Mutating a minibinder against a carboxymuconolactone decarboxylase family protein

The target was a carboxymuconolactone decarboxylase family protein from Pseudomonadota.

Target sequence: MARTTALKPEQVPADSKPTLDAFTKNIGFTPNMMAAFAQSPIAFNAWATLLGSLSKTLDVKTRDSIGLAVSEVNGCNYCLTVHSFTAEHMAKLPADEIILARKGHANDPKRDAAVQFARKVT

Starting binder sequence: MSRDEKLEAFFSAILEAVKSNKSPEEVKAAARVAYRKYLPDDGDDEDLIEYAVMTIILQAKNQ

This is the structural model for those sequences.
Amino acid sequence: MARTTALKPEQVPADSKPTLDAFTKNIGFTPNMMAAFAQSPIAFNAWATLLGSLSKTLDVKTRDSIGLAVSEVNGCNYCLTVHSFTAEHMAKLPADEIILARKGHANDPKRDAAVQFARKVT
Amino acid sequence: MSRDEKLEAFFSAILEAVKSNKSPEEVKAAARVAYRKYLPDDGDDEDLIEYAVMTIILQAKNQ
């Protein structure tokens, strides 16, 4: 992942500020990559809405499986390794399910559908 | 250590800090120490450190 130029709080567009402030409150800091993303308010706010909706409707194993499938398609090895770690150590996804998620599949039919959809729109 | 083992150790240090209820800044500090310890050949990359910290914090809150 490429290094992003550091951004000051006053450089955040007004239309992005409520969303970015909510994110910052949730995790306790503002990642510079999120401040950079916030420079595009329409895209940033749409992303935040999608993320919020998915968090309400999908369990943790499904969210980690999506992260694995998307990371594989994007070719982001670092992303893949952190999501593999959270899937194994936090969501407690079995090793065979981690392999399936990287291929865009899952044993559970609802999770399989969610992961396949996420892979196709990536 | 293999690269996979180095990354595991790095992420584990972050998870341990989160489980210990350290502040977000203390978690980032622990991540920087672990990054330099386990991944010295990768060079400094604060964006990668922040990505790992953000991801693990978010997953801990969504458990």

All structures and outcomes here came from computational prediction, and none was measured in an assay.

The first variant, K28Y+L58I+K61N, was flagged as making little difference to predicted affinity. Binder position 28 lay against target Phe29 as either lysine or tyrosine. Ile58 kept the leucine's contact with target Phe23 but lost Ile27, and Asn61 still hydrogen-bonded to target Asn26. The starting design remained the incumbent, the best so far and the base for further mutations.

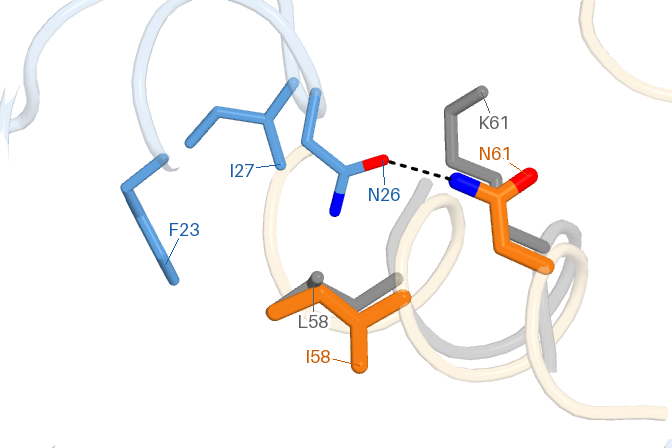
L58I and K61N beside target Phe23, Asn26 and Ile27, with old side chains gray, new ones orange and target residues blue. Throughout, dashed lines are the polar contacts of just the one model drawn; the discussion ignores those that don't recur across predictions.

With D47W+Y51F+V53A, the binder's predicted hold on the target loosened. Tyr51, on the binder's third helix, had nestled among target Met33, Tyr78, Cys79 and Val82 and hydrogen-bonded to His83. Phenylalanine, lacking the hydroxyl, lost that bond and the Tyr78 contact. Binder Trp47 traded the aspartate's hydrogen bonds to target Thr4 for contact with Met33, while Ala53 stayed on target Phe29. The missing hydroxyl was a plausible cause, though it was not isolated.

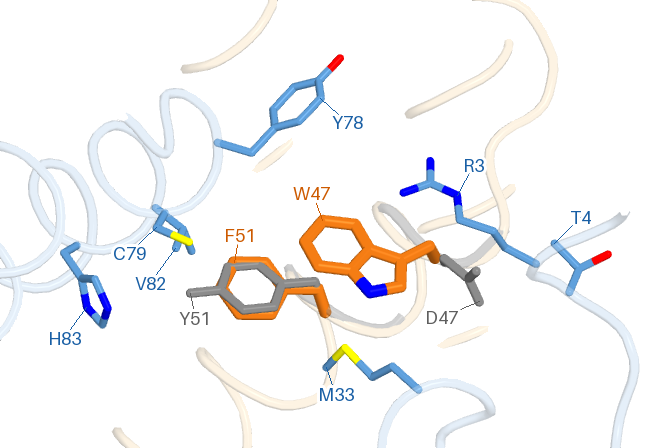
Y51F and D47W with target Thr4, Met33, Tyr78, Cys79, Val82 and His83.

The change K28D+N62F left the modelled hold neither tighter nor looser. Binder Asp28 only grazed target Phe29. Binder Phe62 stopped packing against target Arg63 but kept a hydrogen bond to it through its own backbone, a kind of bond that can survive a change of side chain.

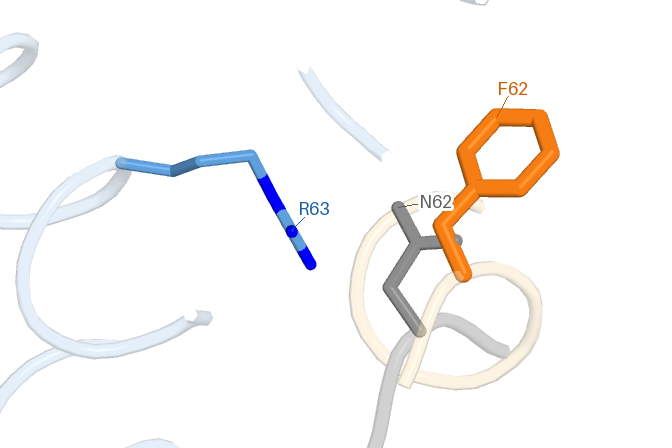
N62F beside target Arg63.

K28V+L58V registered as roughly neutral for predicted affinity. Binder Val28 still reached target Phe29, whereas Val58, a carbon shorter than leucine, lost target Phe23 and scarcely met Ile27. Full packing at position 58 therefore seemed dispensable.

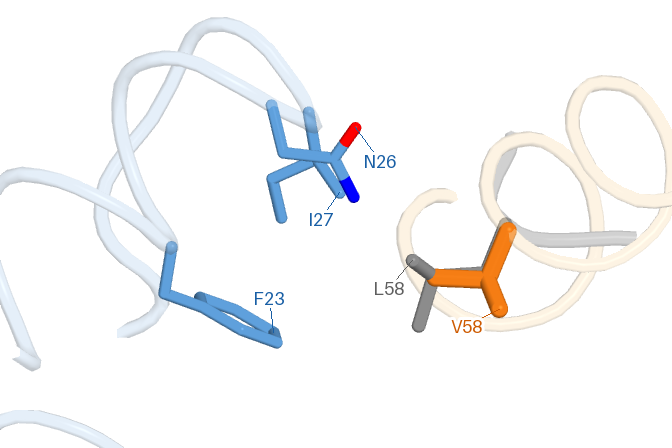
L58V with target Phe23, Asn26 and Ile27.

With F11Y+D47E, the computed hold was essentially unchanged. On the binder's first helix, Tyr11 kept the phenylalanine's packing against target Thr81, Val82 and Phe85, lost Tyr78, and added hydrogen bonds to Thr81 and the Val82 backbone. Binder Glu47 bonded to target Asn32 in place of Thr4. New hydrogen bonds often bring little, since polar groups must give up water to form them.

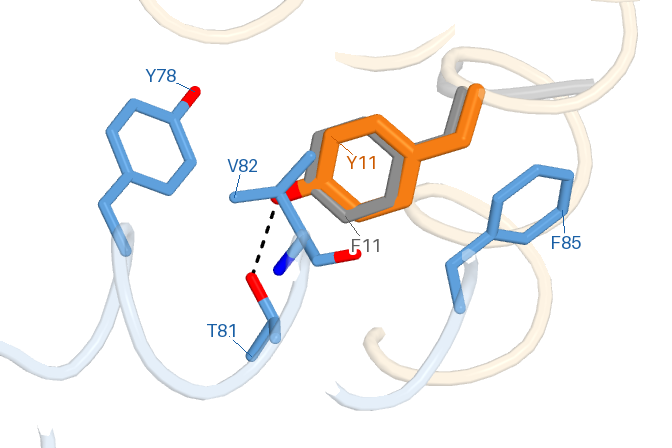
F11Y among target Tyr78, Thr81, Val82 and Phe85.

The next change was E8R+S20A+P24G, and its predicted effect was a far tighter hold. Glu8, on the binder's first helix, had rested on target Phe85 with its negative charge close to target Glu88. Arginine formed a salt bridge with Glu88 instead and kept a hydrogen bond to target His89. Binder position 20 had no steady contact before or after. On the second helix, Gly24 gave up the proline's packing against target Gly28, and neighboring Glu25 settled onto target Phe29. Relief of charge repulsion was a likely contributor, although the three mutations were not separated. This variant became the incumbent.

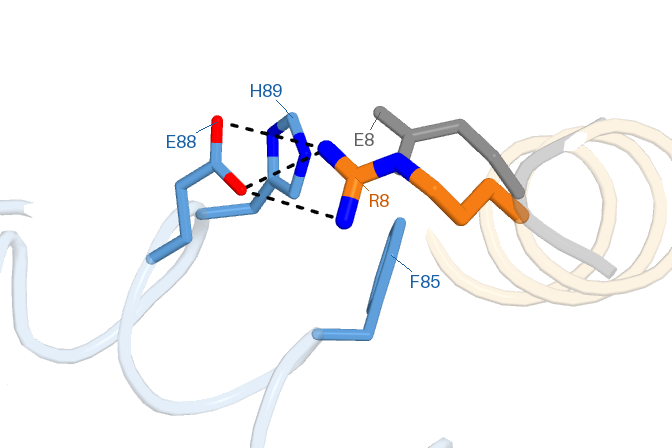
E8R with target Phe85, Glu88 and His89.

D45E+D47N was flagged as a gain in predicted affinity. Both sites lay early in the binder's third helix. Asp45 had only brushed target Met1, and Glu45 had no stable partner. Asp47 had hydrogen-bonded to target Thr4 and leaned on Met33, whereas Asn47 only skimmed target Asn32 and Met33. These thinner contacts did not explain the gain. Both mutations were carried forward into the new incumbent.

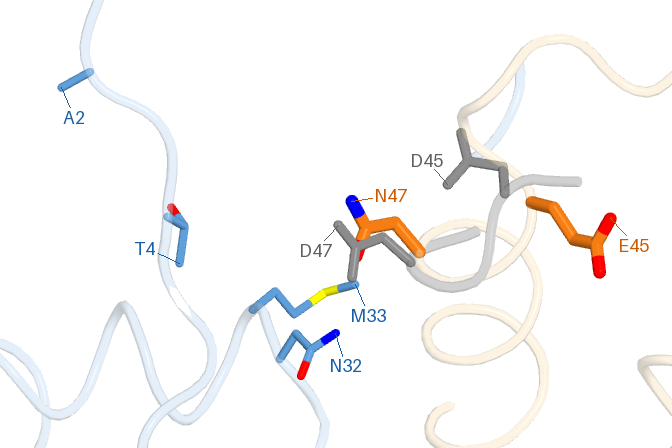
D47N and D45E with target Ala2, Thr4, Asn32 and Met33.

With E50Q+Y51M+A60H, the modelled hold loosened. Binder Met51 still met target Met33, Tyr78 and Cys79, but lost Val82 and the hydrogen bond to His83. Binder Gln50 kept target Phe29 and the bond to the Asn32 backbone while losing Pro31, and position 60 hardly reached target Met90 either way. Suspicion again fell on removing Tyr51, whose broad ring and hydroxyl methionine could not supply.

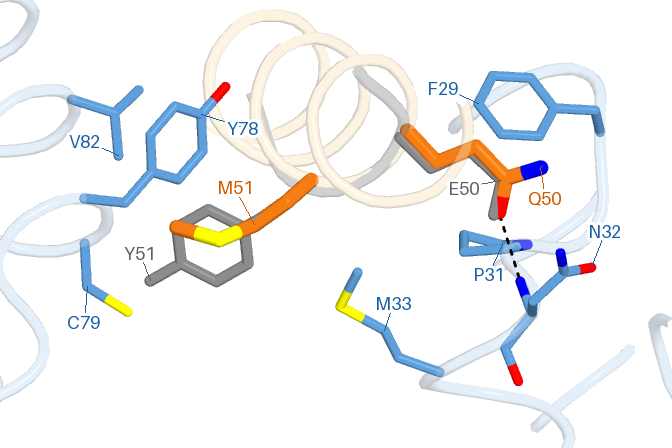
Y51M and E50Q with target Phe29, Pro31, Asn32, Met33, Tyr78, Cys79 and Val82.

The change V53Y+K61Y+N62Y made the predicted hold far looser. All three tyrosines, on the binder's third helix, found partners. Tyr53 added target Ile27 to the valine's Phe29 contact, Tyr61 stayed on target Asn26, and Tyr62 exchanged a hydrogen bond to target Ser55 for packing against target Leu51, Gly52 and Ser55. Among the shifts elsewhere, binder Met54 lost target Ile27, Ile56 lost target Phe85, and Glu25 lost target Phe29. The bulky rings may have disturbed how the helix sat.

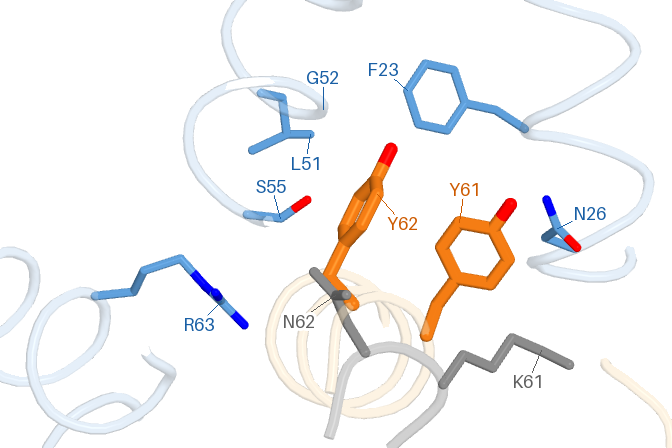
N62Y and K61Y with target Asn26, Leu51, Gly52, Ser55 and Arg63.

F11L+M54L+L58Y came out about even in predicted affinity. Binder Leu11 kept target Thr81, Val82 and Phe85 but not Tyr78, and Leu54 added target Phe23 to the methionine's Ile27 and Pro31. Binder Tyr58 kept target Phe23, left Ile27 for Leu51, and hydrogen-bonded to target Ser55. These largely nonpolar sites appeared to accept several shapes of hydrophobic side chain. The incumbent stayed.

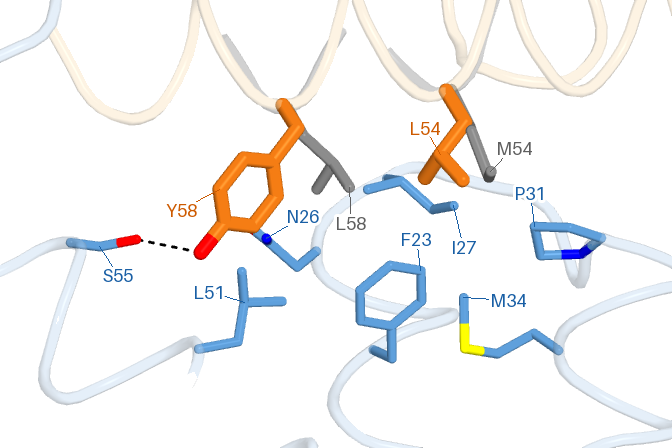
M54L and L58Y with target Phe23, Ile27, Pro31, Leu51 and Ser55.

With K19R+Y51M, the binder's expected hold loosened. This time binder Met51 made no lasting contact, giving up all of the tyrosine's packing and its bond to target His83. Binder Lys19 had had no steady partner, while Arg19 bonded to the backbone of target His89 but approached the likewise positive target Lys92. Repulsion may have contributed, but every variant that replaced Tyr51 had fared worse, which pointed to the tyrosine.

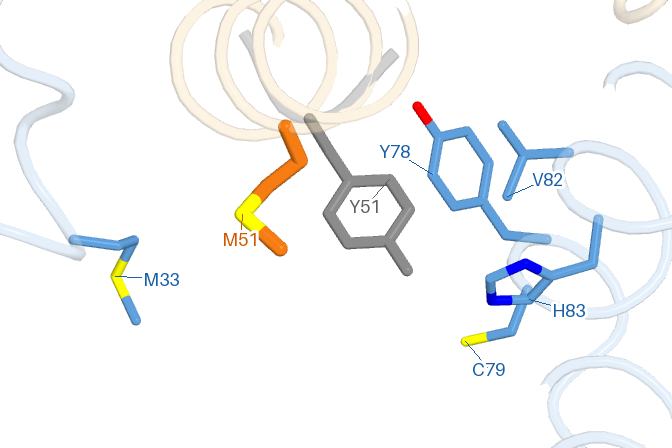
Y51M with target Met33, Tyr78, Cys79, Val82 and His83.

For the change I57S+A60L, the computed effect was a far looser hold. Binder Ile57 had lain against target Ile27, which the small, polar serine hardly reached. Binder Leu60 packed against target Met90, where alanine had only grazed it. Either the lost hydrophobic pairing or the extra bulk at position 60 could have been responsible.

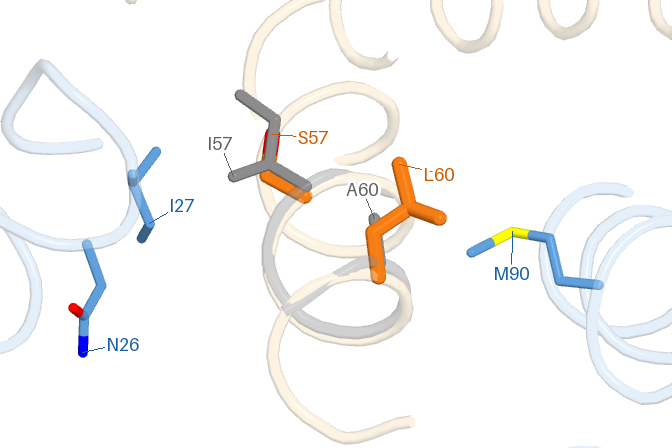
I57S and A60L with target Asn26, Ile27 and Met90.

L15A+T55S+Q59N was flagged as a loss of predicted affinity. Each mutation shortened a binder side chain. Ala15 kept target Phe85 but lost Met90, and Ser55, without threonine's methyl group, nearly parted from target Val82. Asn59 kept the hydrogen bond to target Asp64 and the Met90 contact, swapping target Val60 for Thr86. Several small losses of nonpolar packing may have added up.

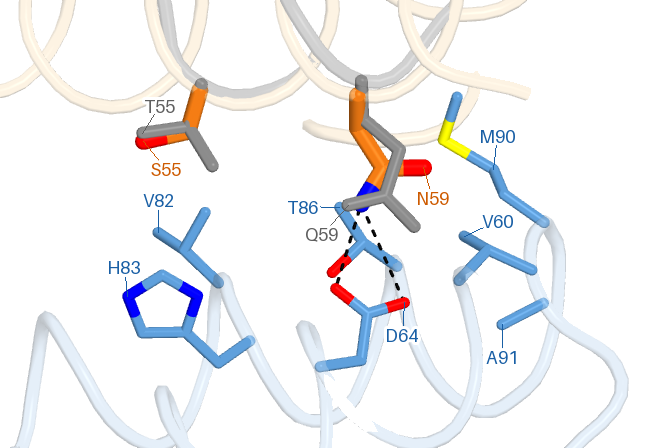
Q59N and T55S with target Val60, Asp64, Val82, Thr86 and Met90.

With F10L+S12F+K28V, the predicted hold slackened. Binder Leu10 lost a glancing contact with target Tyr78, while Phe12 pressed against target Phe85 and His89, where serine had only brushed Phe85. Binder Val28 stayed on target Phe29 and had been tolerated earlier, making the two first-helix mutations the likelier cause. The contacts gave no clear reason for the loss.

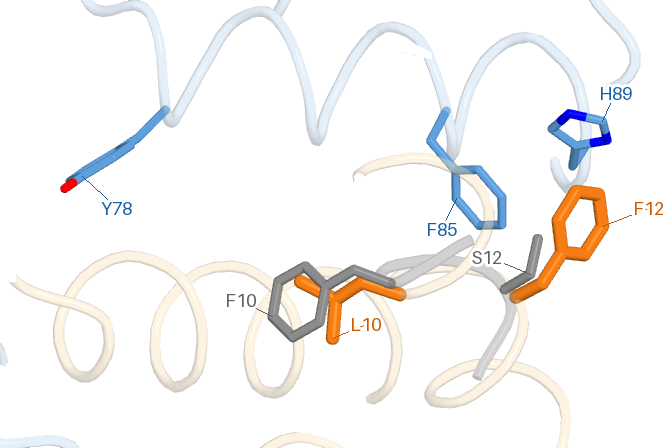
S12F and F10L with target Tyr78, Phe85 and His89.

The change E25R+K61I neither tightened nor loosened the modelled hold. Binder Arg25 left target Phe29 and only skimmed Gly28, and Ile61 lay against target Asn26 as lysine had. The contact between binder Glu25 and target Phe29 had also vanished in several poorer variants, but this result suggested that its loss alone did not account for them.

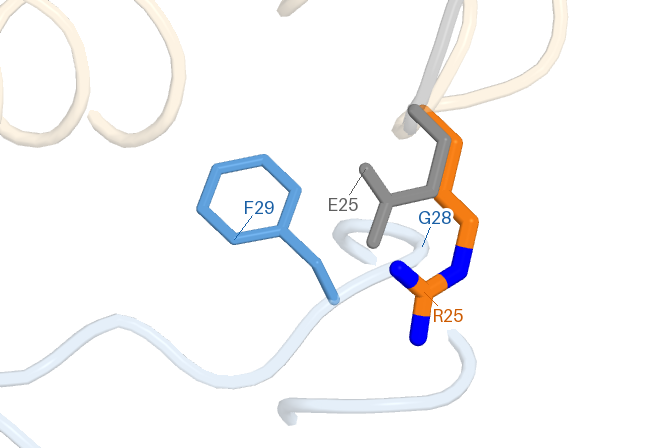
E25R beside target Gly28 and Phe29.

L7T+E46T registered as having little effect on predicted affinity. Binder Thr7 retained only a trace of the leucine's contact with target Thr81, and position 46 stayed at the fringe of target Asn32. Both positions seemed peripheral.

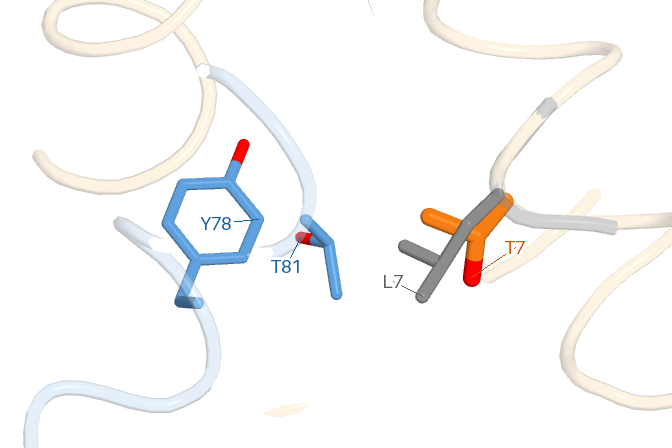
L7T beside target Tyr78 and Thr81.

With R8N+L15M, the computed hold stayed about the same. Binder Met15 kept target Phe85 and exchanged Met90 for His89. Binder Asn8 lost the salt bridge to target Glu88 and only grazed Phe85 and His89. Unless Met15 compensated, the salt bridge was dispensable, suggesting that any earlier benefit at position 8 came mainly from removing the negative charge.

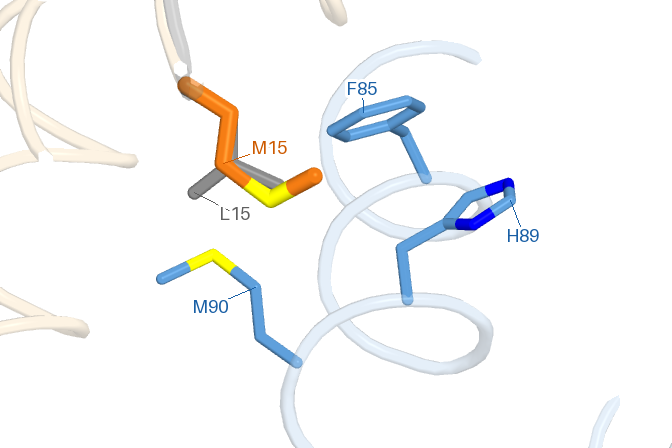
L15M with target Phe85, His89 and Met90.

The best design overall was the incumbent carrying E8R+S20A+P24G+D45E+D47N. It was predicted to bind far better than the starting design, and its interface was modelled with confidence.

Final binder sequence: MSRDEKLRAFFSAILEAVKANKSGEEVKAAARVAYRKYLPDDGDEENLIEYAVMTIILQAKNQ

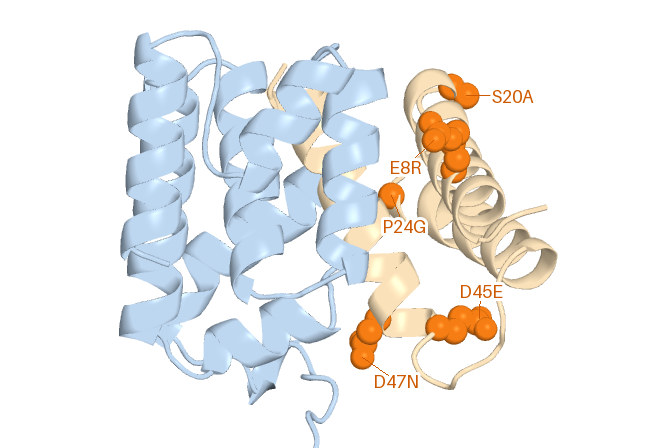
The whole final complex, with the target pale blue, the binder pale orange and the side chains that differ from the start as orange spheres.

Against this target, the predictions favored a binder whose third helix carried most of the interface. They most consistently preferred tyrosine at binder position 51, with its ring among target Met33, Tyr78, Cys79 and Val82 and a hydrogen bond to His83. Hydrophobic side chains at binder positions 53, 54, 57 and 58 covered target Phe23, Ile27, Phe29 and Pro31, while binder Phe11, Leu15, Thr55 and Ile56 covered the patch around target Val82, Phe85 and Met90. Binder Glu50 and Gln59 added hydrogen bonds to the target's Asn32 backbone and Asp64, respectively. The predictions also favored a positive or neutral residue at binder position 8, facing target Glu88. Ala20 and Gly24, and the pair Glu45 and Asn47, came with gains, though their individual roles stayed unresolved.

Binder positions 7, 11, 25, 28, 46, 54 and 58 tolerated substitution. The predictions disfavored variants that replaced Tyr51, shortened positions 15, 55 and 59 together, paired a small polar residue at 57 with a larger one at 60, or brought bulky rings to position 12 or to 53, 61 and 62 at once. Because the mutations came in groups, each preference was an inference, but overall the predictions favored keeping the existing hydrophobic fit and avoiding like charges over simply adding contacts.